Side-chain replacements in a nanobody against a Trm112 family protein

The target, a Trm112 family protein from a Planctomycetota bacterium: MVEPGDRNPPGGVPELVCPKTHLPLEPVSGELLERLRGLQERGELTTIEGRALDSPLSGAWVRIDGALLYPVIDGIARMVIEDAIALEGEGPAAGE

The starting nanobody, with residues numbered sequentially along the chain: QVQLQESGGGLVQAGSSLRLACAATGSTFSSLPMGWYRQAPGKQRGMVAIISSSGLTSYADSVKGRFTISRDNAKNTVYLQMNSLKPEDTATYYCHARDAGVIYSDGDRPSYWGQGTQVTVSS

This is the structural model for those sequences.
């Protein structure tokens, strides 16, 4: 059943959401993941608090607006704001 | 490069409906997360509705149940169906796309905005 005003794909796929904004997340493509790993190898991928991740990315989830990314380390998504990575050109503020 | 053109705004009475459209040119439309944002005088631009390339949607609480975002990839167009309009919905509505084909490098990820279309809801 699709709820009024909030539509998800058919099939009941579990929805990951940003813990701060509750906006939906989607997995990044393999091509994007490779570029993120390159940034990580050069020390250019840091969390919003300025920390580098201490293990290689095995994946990532990007927020539906493209502004924030949550890393996956060893197959486990790090769904905490402290580990989120801000992407330049962040979208406008969520909701009113 | 992506260019966005909004249409469908206007002056309507409370309780009326409007359908906004945003036509996209220049890039592969189906690969872009897109959305509608609005800005009333004296306020920051805020999210109204977002639709991902896969069709996943999200809405601001203030519009849930009244507004519906959809996309037509054959026409390279995103729509916002706005029902049961209220004076509080009065704003300039902007179409937004983030370029999913541009690889993130040092946080330089372009996003694109339309010129905006005015929606005015009178009581």
């Amino acid at each position: 059943m699709v709820e009024p005003g909030d539509r998800n794909p058919p099939g009941g796929v579990p929805e990951l959401v940003c813990p701060k904004t509750h906006l939906p997340l989607e997995p990044v493509s393999g091509e994007l993941l490779e570029r993120l790993r390159g940034l990580q190898e050069r020390g250019e991928l840091t969390t919003i608090e300025g920390r580098a991740l201490d293990s290689p990315l095995s994946g990532a989830w990007v927020r539906i607006d493209g502004a924030l990314l949550y890393p996956v380390i060893d197959g486990i998504a790090r769904m905490v704001i402290e580990d989120a990575i801000a992407l330049e050109g962040e979208g406008p503020a969520a909701g009113e | 490069q992506v260019q966005l053109q909004e249409s469908g705004g206007g002056l309507v009475q409370a309780g009326s409906s409007l359908r906004l459209a945003c036509a996209a040119t220049g890039s592969t439309f189906s690969s872009l997360p897109m959305g509608w944002y609005r800005q009333a005088p004296g306020k920051q631009r805020g999210m109204v509705a977002i639709i991902s390339s896969s069709g996943l949607t999200s809405y601001a609480d203030s519009v849930k149940g009244r507004f519906t975002i959809s996309r037509d990839n054959a026409k390279n167009t995103v729509y916002l169906q706005m029902n049961s309009l209220k004076p509080e919905d009065t704003a300039t509505y902007y179409c937004h796309a983030r370029d999913a084909g541009v690889i993130y490098s040092d946080g330089d990820r372009p996003s694109y905005w339309g010129q905006g279309t005015q929606v005015t809801v009178s009581s």

Every structure and every change in binding described here comes from computer prediction, and none has been measured.

Mutant 1. The replacements R98->E and D108->T, both in the nanobody's CDR3, lower computed binding. One reverses a positive charge, and the other exchanges a negative charge for a small, neutral side chain. Neither this mutant nor the starting nanobody has a reliable predicted position on the target, so contacts cannot explain the drop. The starting sequence remains the working design.

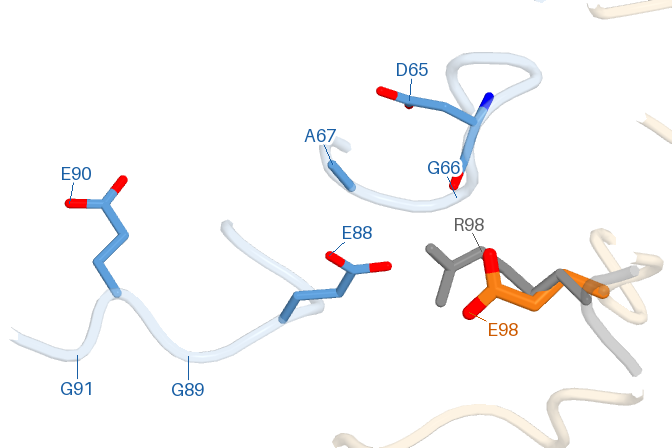
R98->E near target D65, G66, A67 and E88, with the old side chain in gray, the new one in orange and the target's residues in blue. Only one of the repeated predictions is pictured each time, with dashes for its possible hydrogen bonds; the text goes by what most predictions agree on, which may be fewer bonds.

Mutant 2. With L56->F in CDR2 and Y104->D in CDR3, computed binding goes down. The first puts an aromatic ring in place of a branched aliphatic side chain, while the second gives up a ring for a short acid. The model cannot place this mutant with any certainty, which leaves the cause open. Both replacements are dropped.

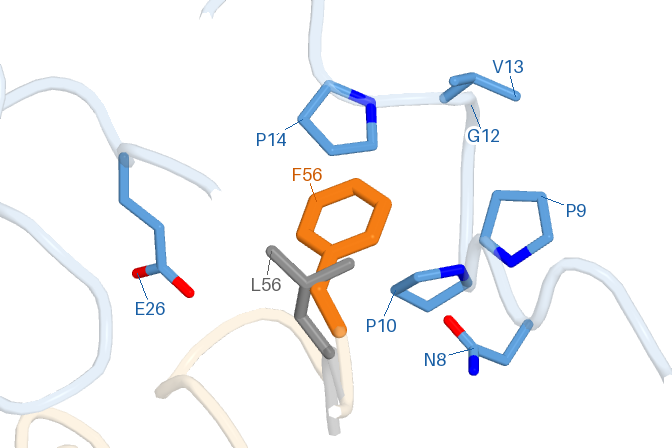
L56->F, shown with target residues including P9, P10, V13 and E26.

Mutant 3. Pairing S54->N in CDR2 with G107->R in CDR3 leaves computed binding about where it was. Asparagine is a somewhat larger polar residue than serine, and arginine adds length and charge where glycine has no side chain. The binding arrangement stays uncertain, and the working design does not change.

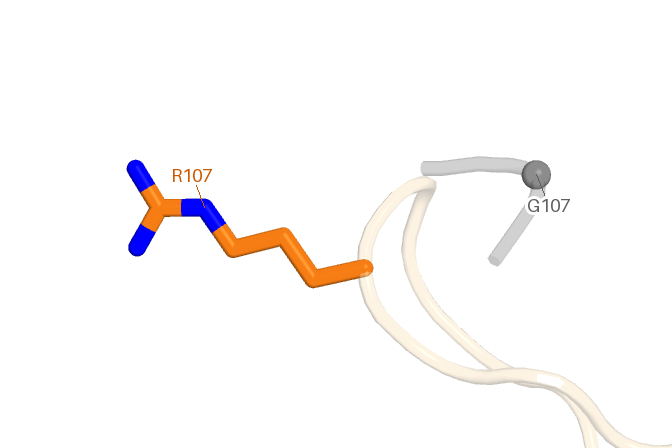
G107->R, with the old binder laid onto the new pose and no target residue close enough to be drawn.

Mutant 4. D106->G and S111->R, both in CDR3, make little difference to computed binding. The original residues have no dependable contacts for comparison. In the mutant, G106 makes no lasting contact, while R111 rests against target E90. An arginine beside a glutamate looks attractive chemically, but the pair of replacements brings no net gain and is not kept.

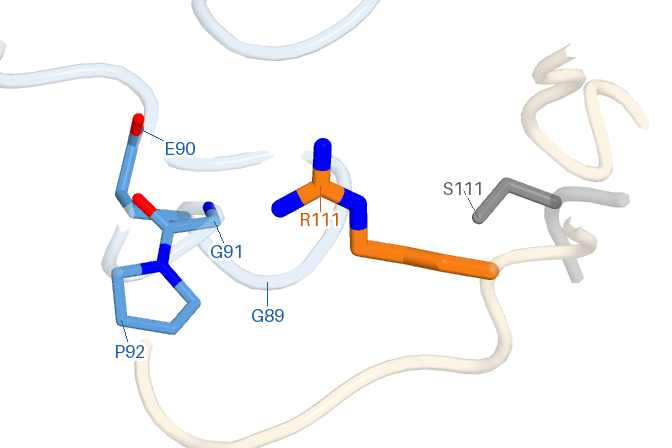
S111->R beside target G89, E90, G91 and P92.

Mutant 5. Computed binding holds roughly steady after the single replacement I50->V in CDR2. Valine keeps the branched, hydrophobic character of isoleucine with one carbon fewer. Since the nanobody's placement is doubtful with either residue, the result says little about which would fit an interface better. I50 stays.

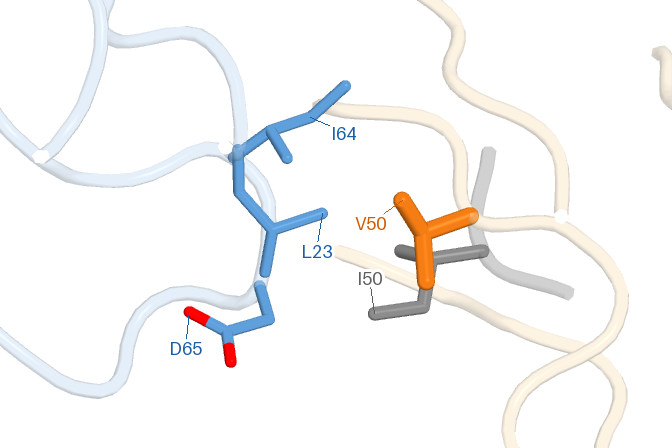
I50->V with target L23, I64 and D65.

Mutant 6. Combining L56->P in CDR2 with D108->L in CDR3 sends computed binding down. Proline restricts the backbone and removes its hydrogen-bond donor, and leucine puts a hydrophobic group where there was a charge. Either could matter, but there are no trustworthy contacts to tell them apart. The working design is unchanged.

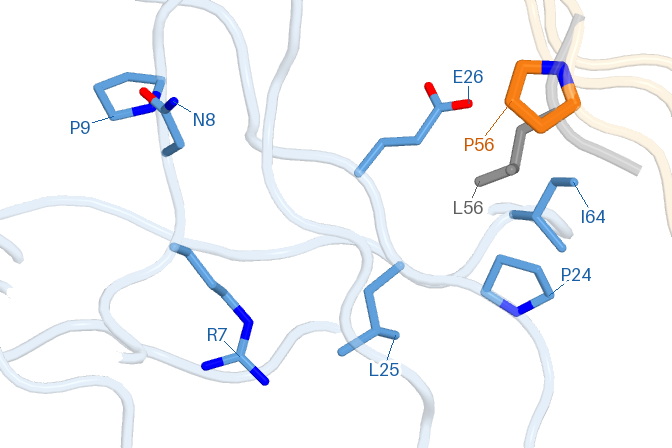
L56->P, shown with target residues including P24, L25, E26 and I64.

Mutant 7. L56->F returns, this time with I103->L in CDR3, and computed binding falls. Leucine is the same size as isoleucine but branches farther from the backbone. Again no clear binding arrangement emerges. Every mutant so far that replaces L56 has fared worse, which hints that leucine suits the position, although each also carries another replacement. The starting sequence is retained.

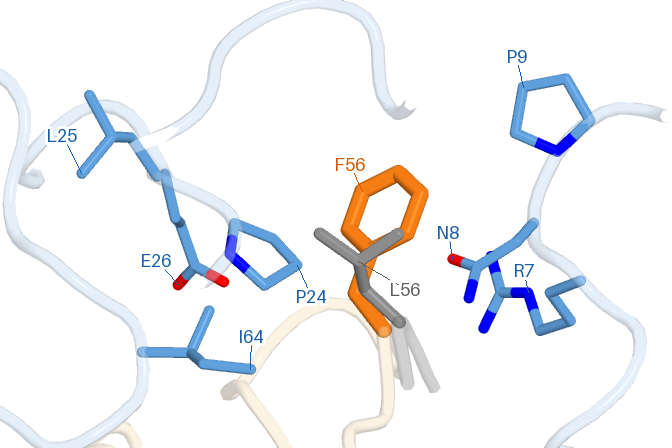
L56->F near target P9, P24, E26 and I64.

Mutant 8. S58->T in CDR2 and R109->A in CDR3 raise computed binding. The nanobody now has a defined place on the target. T58 lies against target P24 and I64, loop residues whose nonpolar surfaces could suit threonine's extra methyl group. A109 sits against target L87, and the two form a hydrogen bond between their backbones. Removing the long arginine may let the chains approach closely enough for that bond, though the gain cannot be assigned to either replacement alone. This mutant becomes the working design.

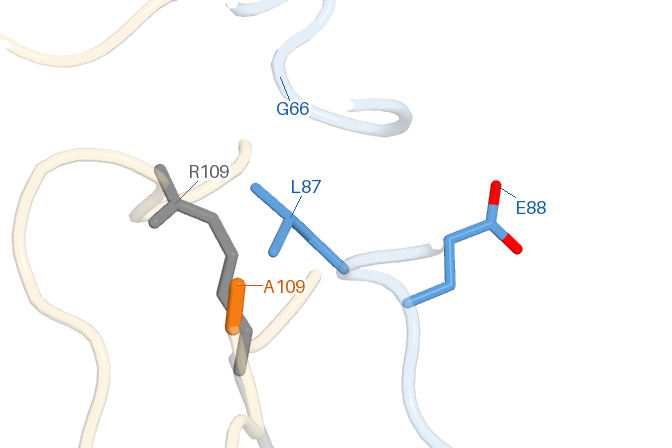
R109->A next to target G66, L87 and E88.

Mutant 9. Computed binding goes up with P33->S in CDR1 and V102->D in CDR3. P33 only grazes target I64 and D65, whereas S33 forms a hydrogen bond to the backbone of I64. Serine can donate such a bond and proline cannot, which offers a plausible reason for the gain. D102 brings a negative charge near target R35, in a helix, but in this structure it has only the faint contact that valine had. Their separate contributions are unknown, and both replacements are carried forward.

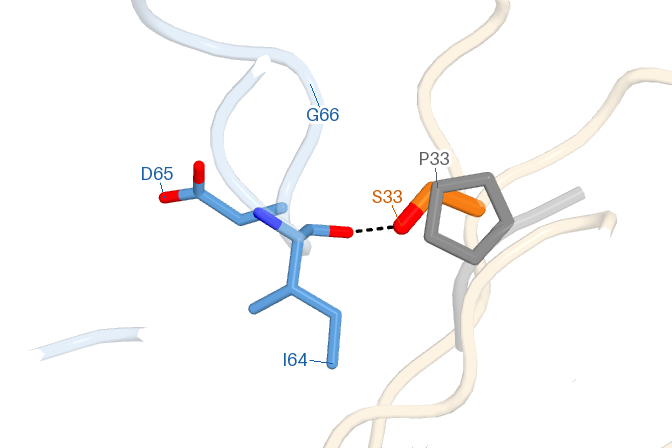
P33->S alongside target I64, D65 and G66.

Mutant 10. On its own, D108->V in CDR3 increases computed binding. D108 lies against target E88, placing two acids together, while V108 just brushes target L87, E88 and G89. As the new residue makes little contact, relief of charge repulsion is a likelier explanation than added packing. Threonine and leucine also removed this charge in mutants 1 and 6 without a gain, but they came with other replacements in a nanobody that had no settled position. V108 joins the working design, in which D102 now forms a salt bridge with target R35.

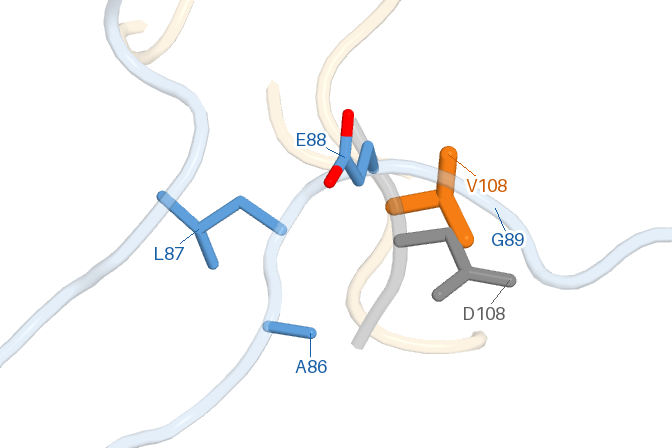
D108->V with target A86, L87, E88 and G89.

Mutant 11. Three CDR3 replacements, R98->G, D102->I and D106->H, bring computed binding down sharply. In the working design, R98 hydrogen-bonds to the backbone of target D65 and lies along target G66, A67 and E88. Glycine keeps only a faint contact with D65. I102 cannot form the salt bridge with target R35 and has no consistent contact at all. H106 meets target E44 more fully than the aspartate did, and as the nanobody shifts, its S111 gains a hydrogen bond to target E88. These additions apparently cannot make up for the lost interactions of R98 and D102, and the mutant is set aside.

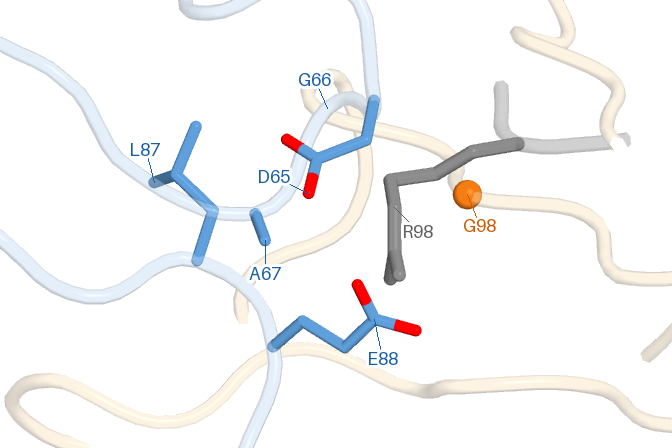
R98->G, shown with target D65, G66, A67, L87 and E88.

Mutant 12. When G101->A and D102->V are made together in CDR3, computed binding decreases. A101 keeps the backbone hydrogen bond that G101 makes to target R35. Valine at 102, however, loses the salt bridge to that arginine and finds no stable contact in its place. The neighboring nanobody residue I103 also loses touch with target L87. The missing charge pair is a reasonable suspect, although alanine's added methyl group could also disturb the loop. G101 and D102 stay.

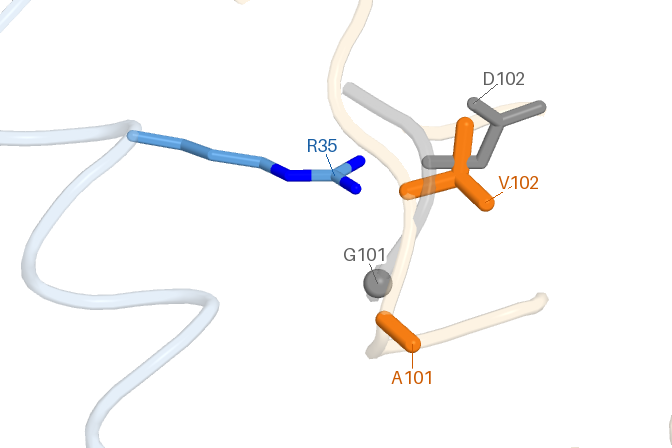
G101->A and D102->V near target R35.

Mutant 13. T58->F in CDR2 plus G101->N in CDR3 gives a drop in computed binding. T58 touches target P24 and I64, while the larger phenylalanine keeps P24 but trades I64 for L23. Since target I64 is also the partner of nanobody S33, it may be the more useful place to make contact. N101 preserves the backbone hydrogen bond to target R35, so any cost at that position is not evident from its contacts. Neither replacement is adopted.

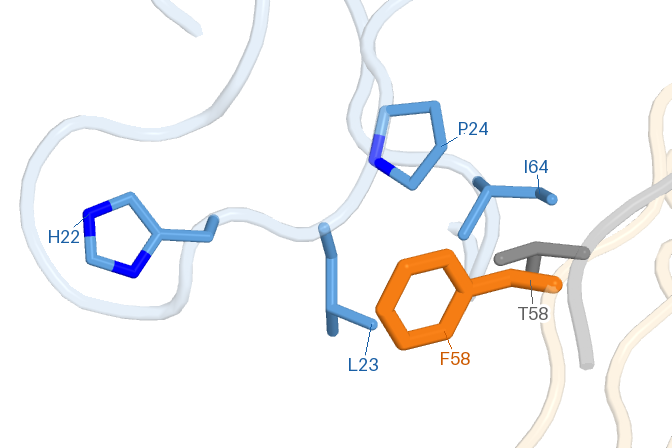
T58->F with target H22, L23, P24 and I64.

Mutant 14. After T58->P in CDR2 and I103->V in CDR3, computed binding falls steeply. P58 still meets target P24 and I64, as threonine does. I103, by contrast, nestles among target L32, L36, L39 and L87, and the shorter valine holds on to none of them. The nanobody shifts: its S52 gains contact with target I64, but S33 loses its hydrogen bond to the I64 backbone, and R98 loses both its bond to target D65 and its contact with A67. The leucine cluster may need isoleucine's full reach, though proline's constraint on the backbone could also contribute to the shift. The working design stands.

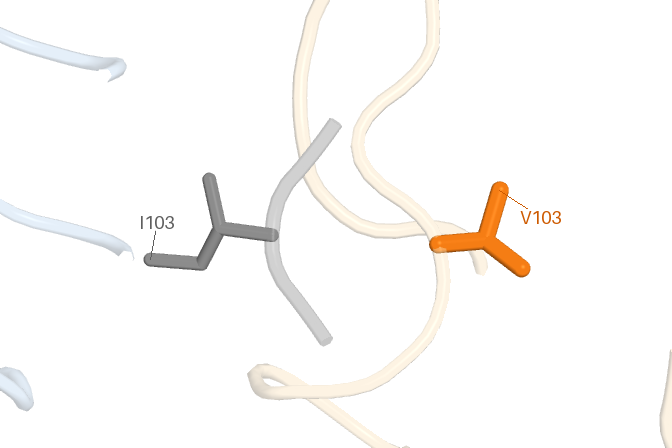
I103->V, with the old binder laid onto the new pose and no target residue near enough to be drawn.

Mutant 15. S33->T in CDR1, S54->G in CDR2 and D102->A in CDR3 produce a large fall in computed binding. Each removes a polar interaction. T33 has a hydroxyl group, yet it loses serine's hydrogen bond to the backbone of target I64 and only skims E26 and I64. G54 lacks the hydroxyl with which S54 bonds to target E26, a strand residue. A102 gives up the salt bridge with target R35 for a slight contact with L32. The nanobody moves as well, so that R98 bonds to the backbone of target I64 instead of D65 and leaves A67, while G101 loses its bond to R35. With so much changing, no single loss can be blamed, and all three replacements are discarded.

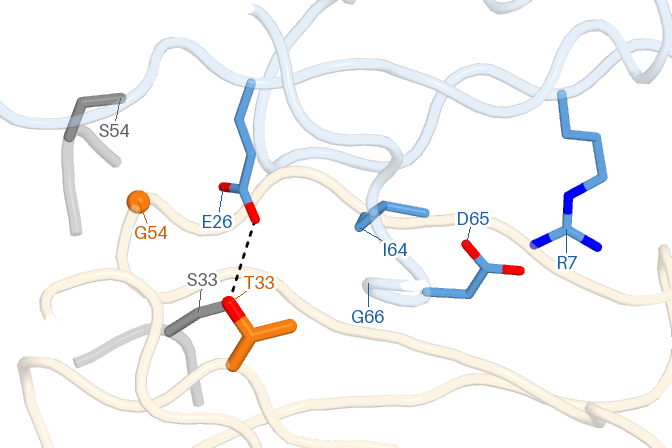
S33->T and S54->G, shown with target R7, E26, I64, D65 and G66.

Mutant 16. A100->V, Y104->G and D106->G, all in CDR3, push computed binding up. A100 makes only glancing contact with target L32, G66 and L87, whereas valine settles against L32, V62 and G66, apparently filling a nonpolar space that alanine leaves open. Position 104 has only marginal contact with target L39 as either tyrosine or glycine, so the ring seems dispensable. At 106, an acid on the fringe of target E44 gives way to a glycine whose backbone hydrogen-bonds to that residue. Less repulsion and more flexibility may help here, although D106->G brought no gain in mutant 4, with a different partner and background. Nanobody I103 loses its contact with target L36, but the combination is favorable overall and is kept.

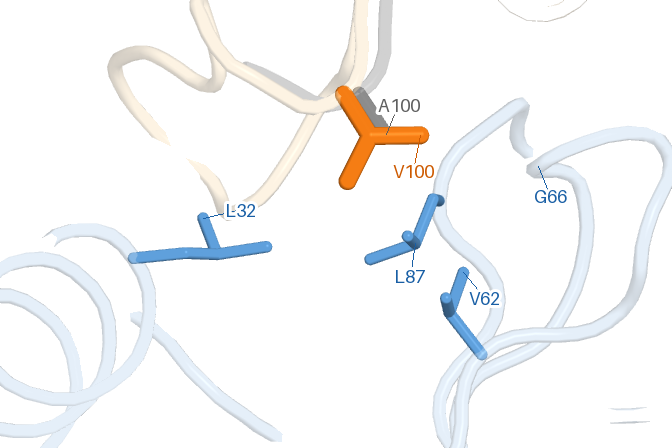
A100->V among target L32, V62, G66 and L87.

Mutant 16 is the best design overall, with computed binding far above that of the start and a confidently predicted interface. It carries P33->S, S58->T, A100->V, V102->D, Y104->G, D106->G, D108->V and R109->A.

Its sequence is: QVQLQESGGGLVQAGSSLRLACAATGSTFSSLSMGWYRQAPGKQRGMVAIISSSGLTTYADSVKGRFTISRDNAKNTVYLQMNSLKPEDTATYYCHARDVGDIGSGGVAPSYWGQGTQVTVSS

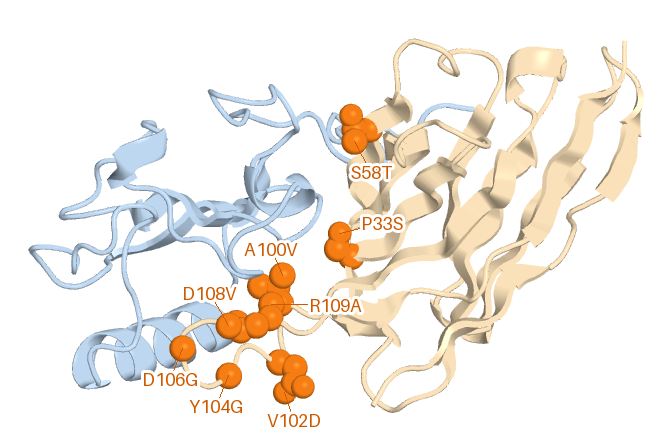
The whole final complex, with the target in pale blue, the binder in pale orange and the side chains that differ from the start as orange spheres.

Around target P24, E26, I64 and D65, the predictions favor small hydroxyl residues together with moderate nonpolar ones. Nanobody S33 bonds to the backbone of I64, and S52 and S54 both bond to E26. I50, L56 and T58 gather around I64, with I50 also reaching D65 and the other two covering P24.

In CDR3, the predictions favor a long, positive side chain at 98, where arginine bonds to the backbone of target D65 and forms a salt bridge with E88 in the final design. Branched hydrophobic residues suit the nearby nonpolar surface, with V100 against target L32 and V62, and I103 against R35 and L39. Small residues accompany the backbone hydrogen bonds from G101 to target R35, G106 to E44 and A109 to L87. Aspartate is favored at 102, since every mutant that removes it fares worse, but it is never changed alone and its salt bridge is not among the final design's contacts.

The predictions argue against an acid facing target E88, most directly at nanobody position 108, and perhaps also against one facing E44. With the caution that these results come from combined replacements, they also discourage shortening R98 or I103, putting phenylalanine or proline at 56 or 58, and giving up the hydrogen bonds of S33 and S54.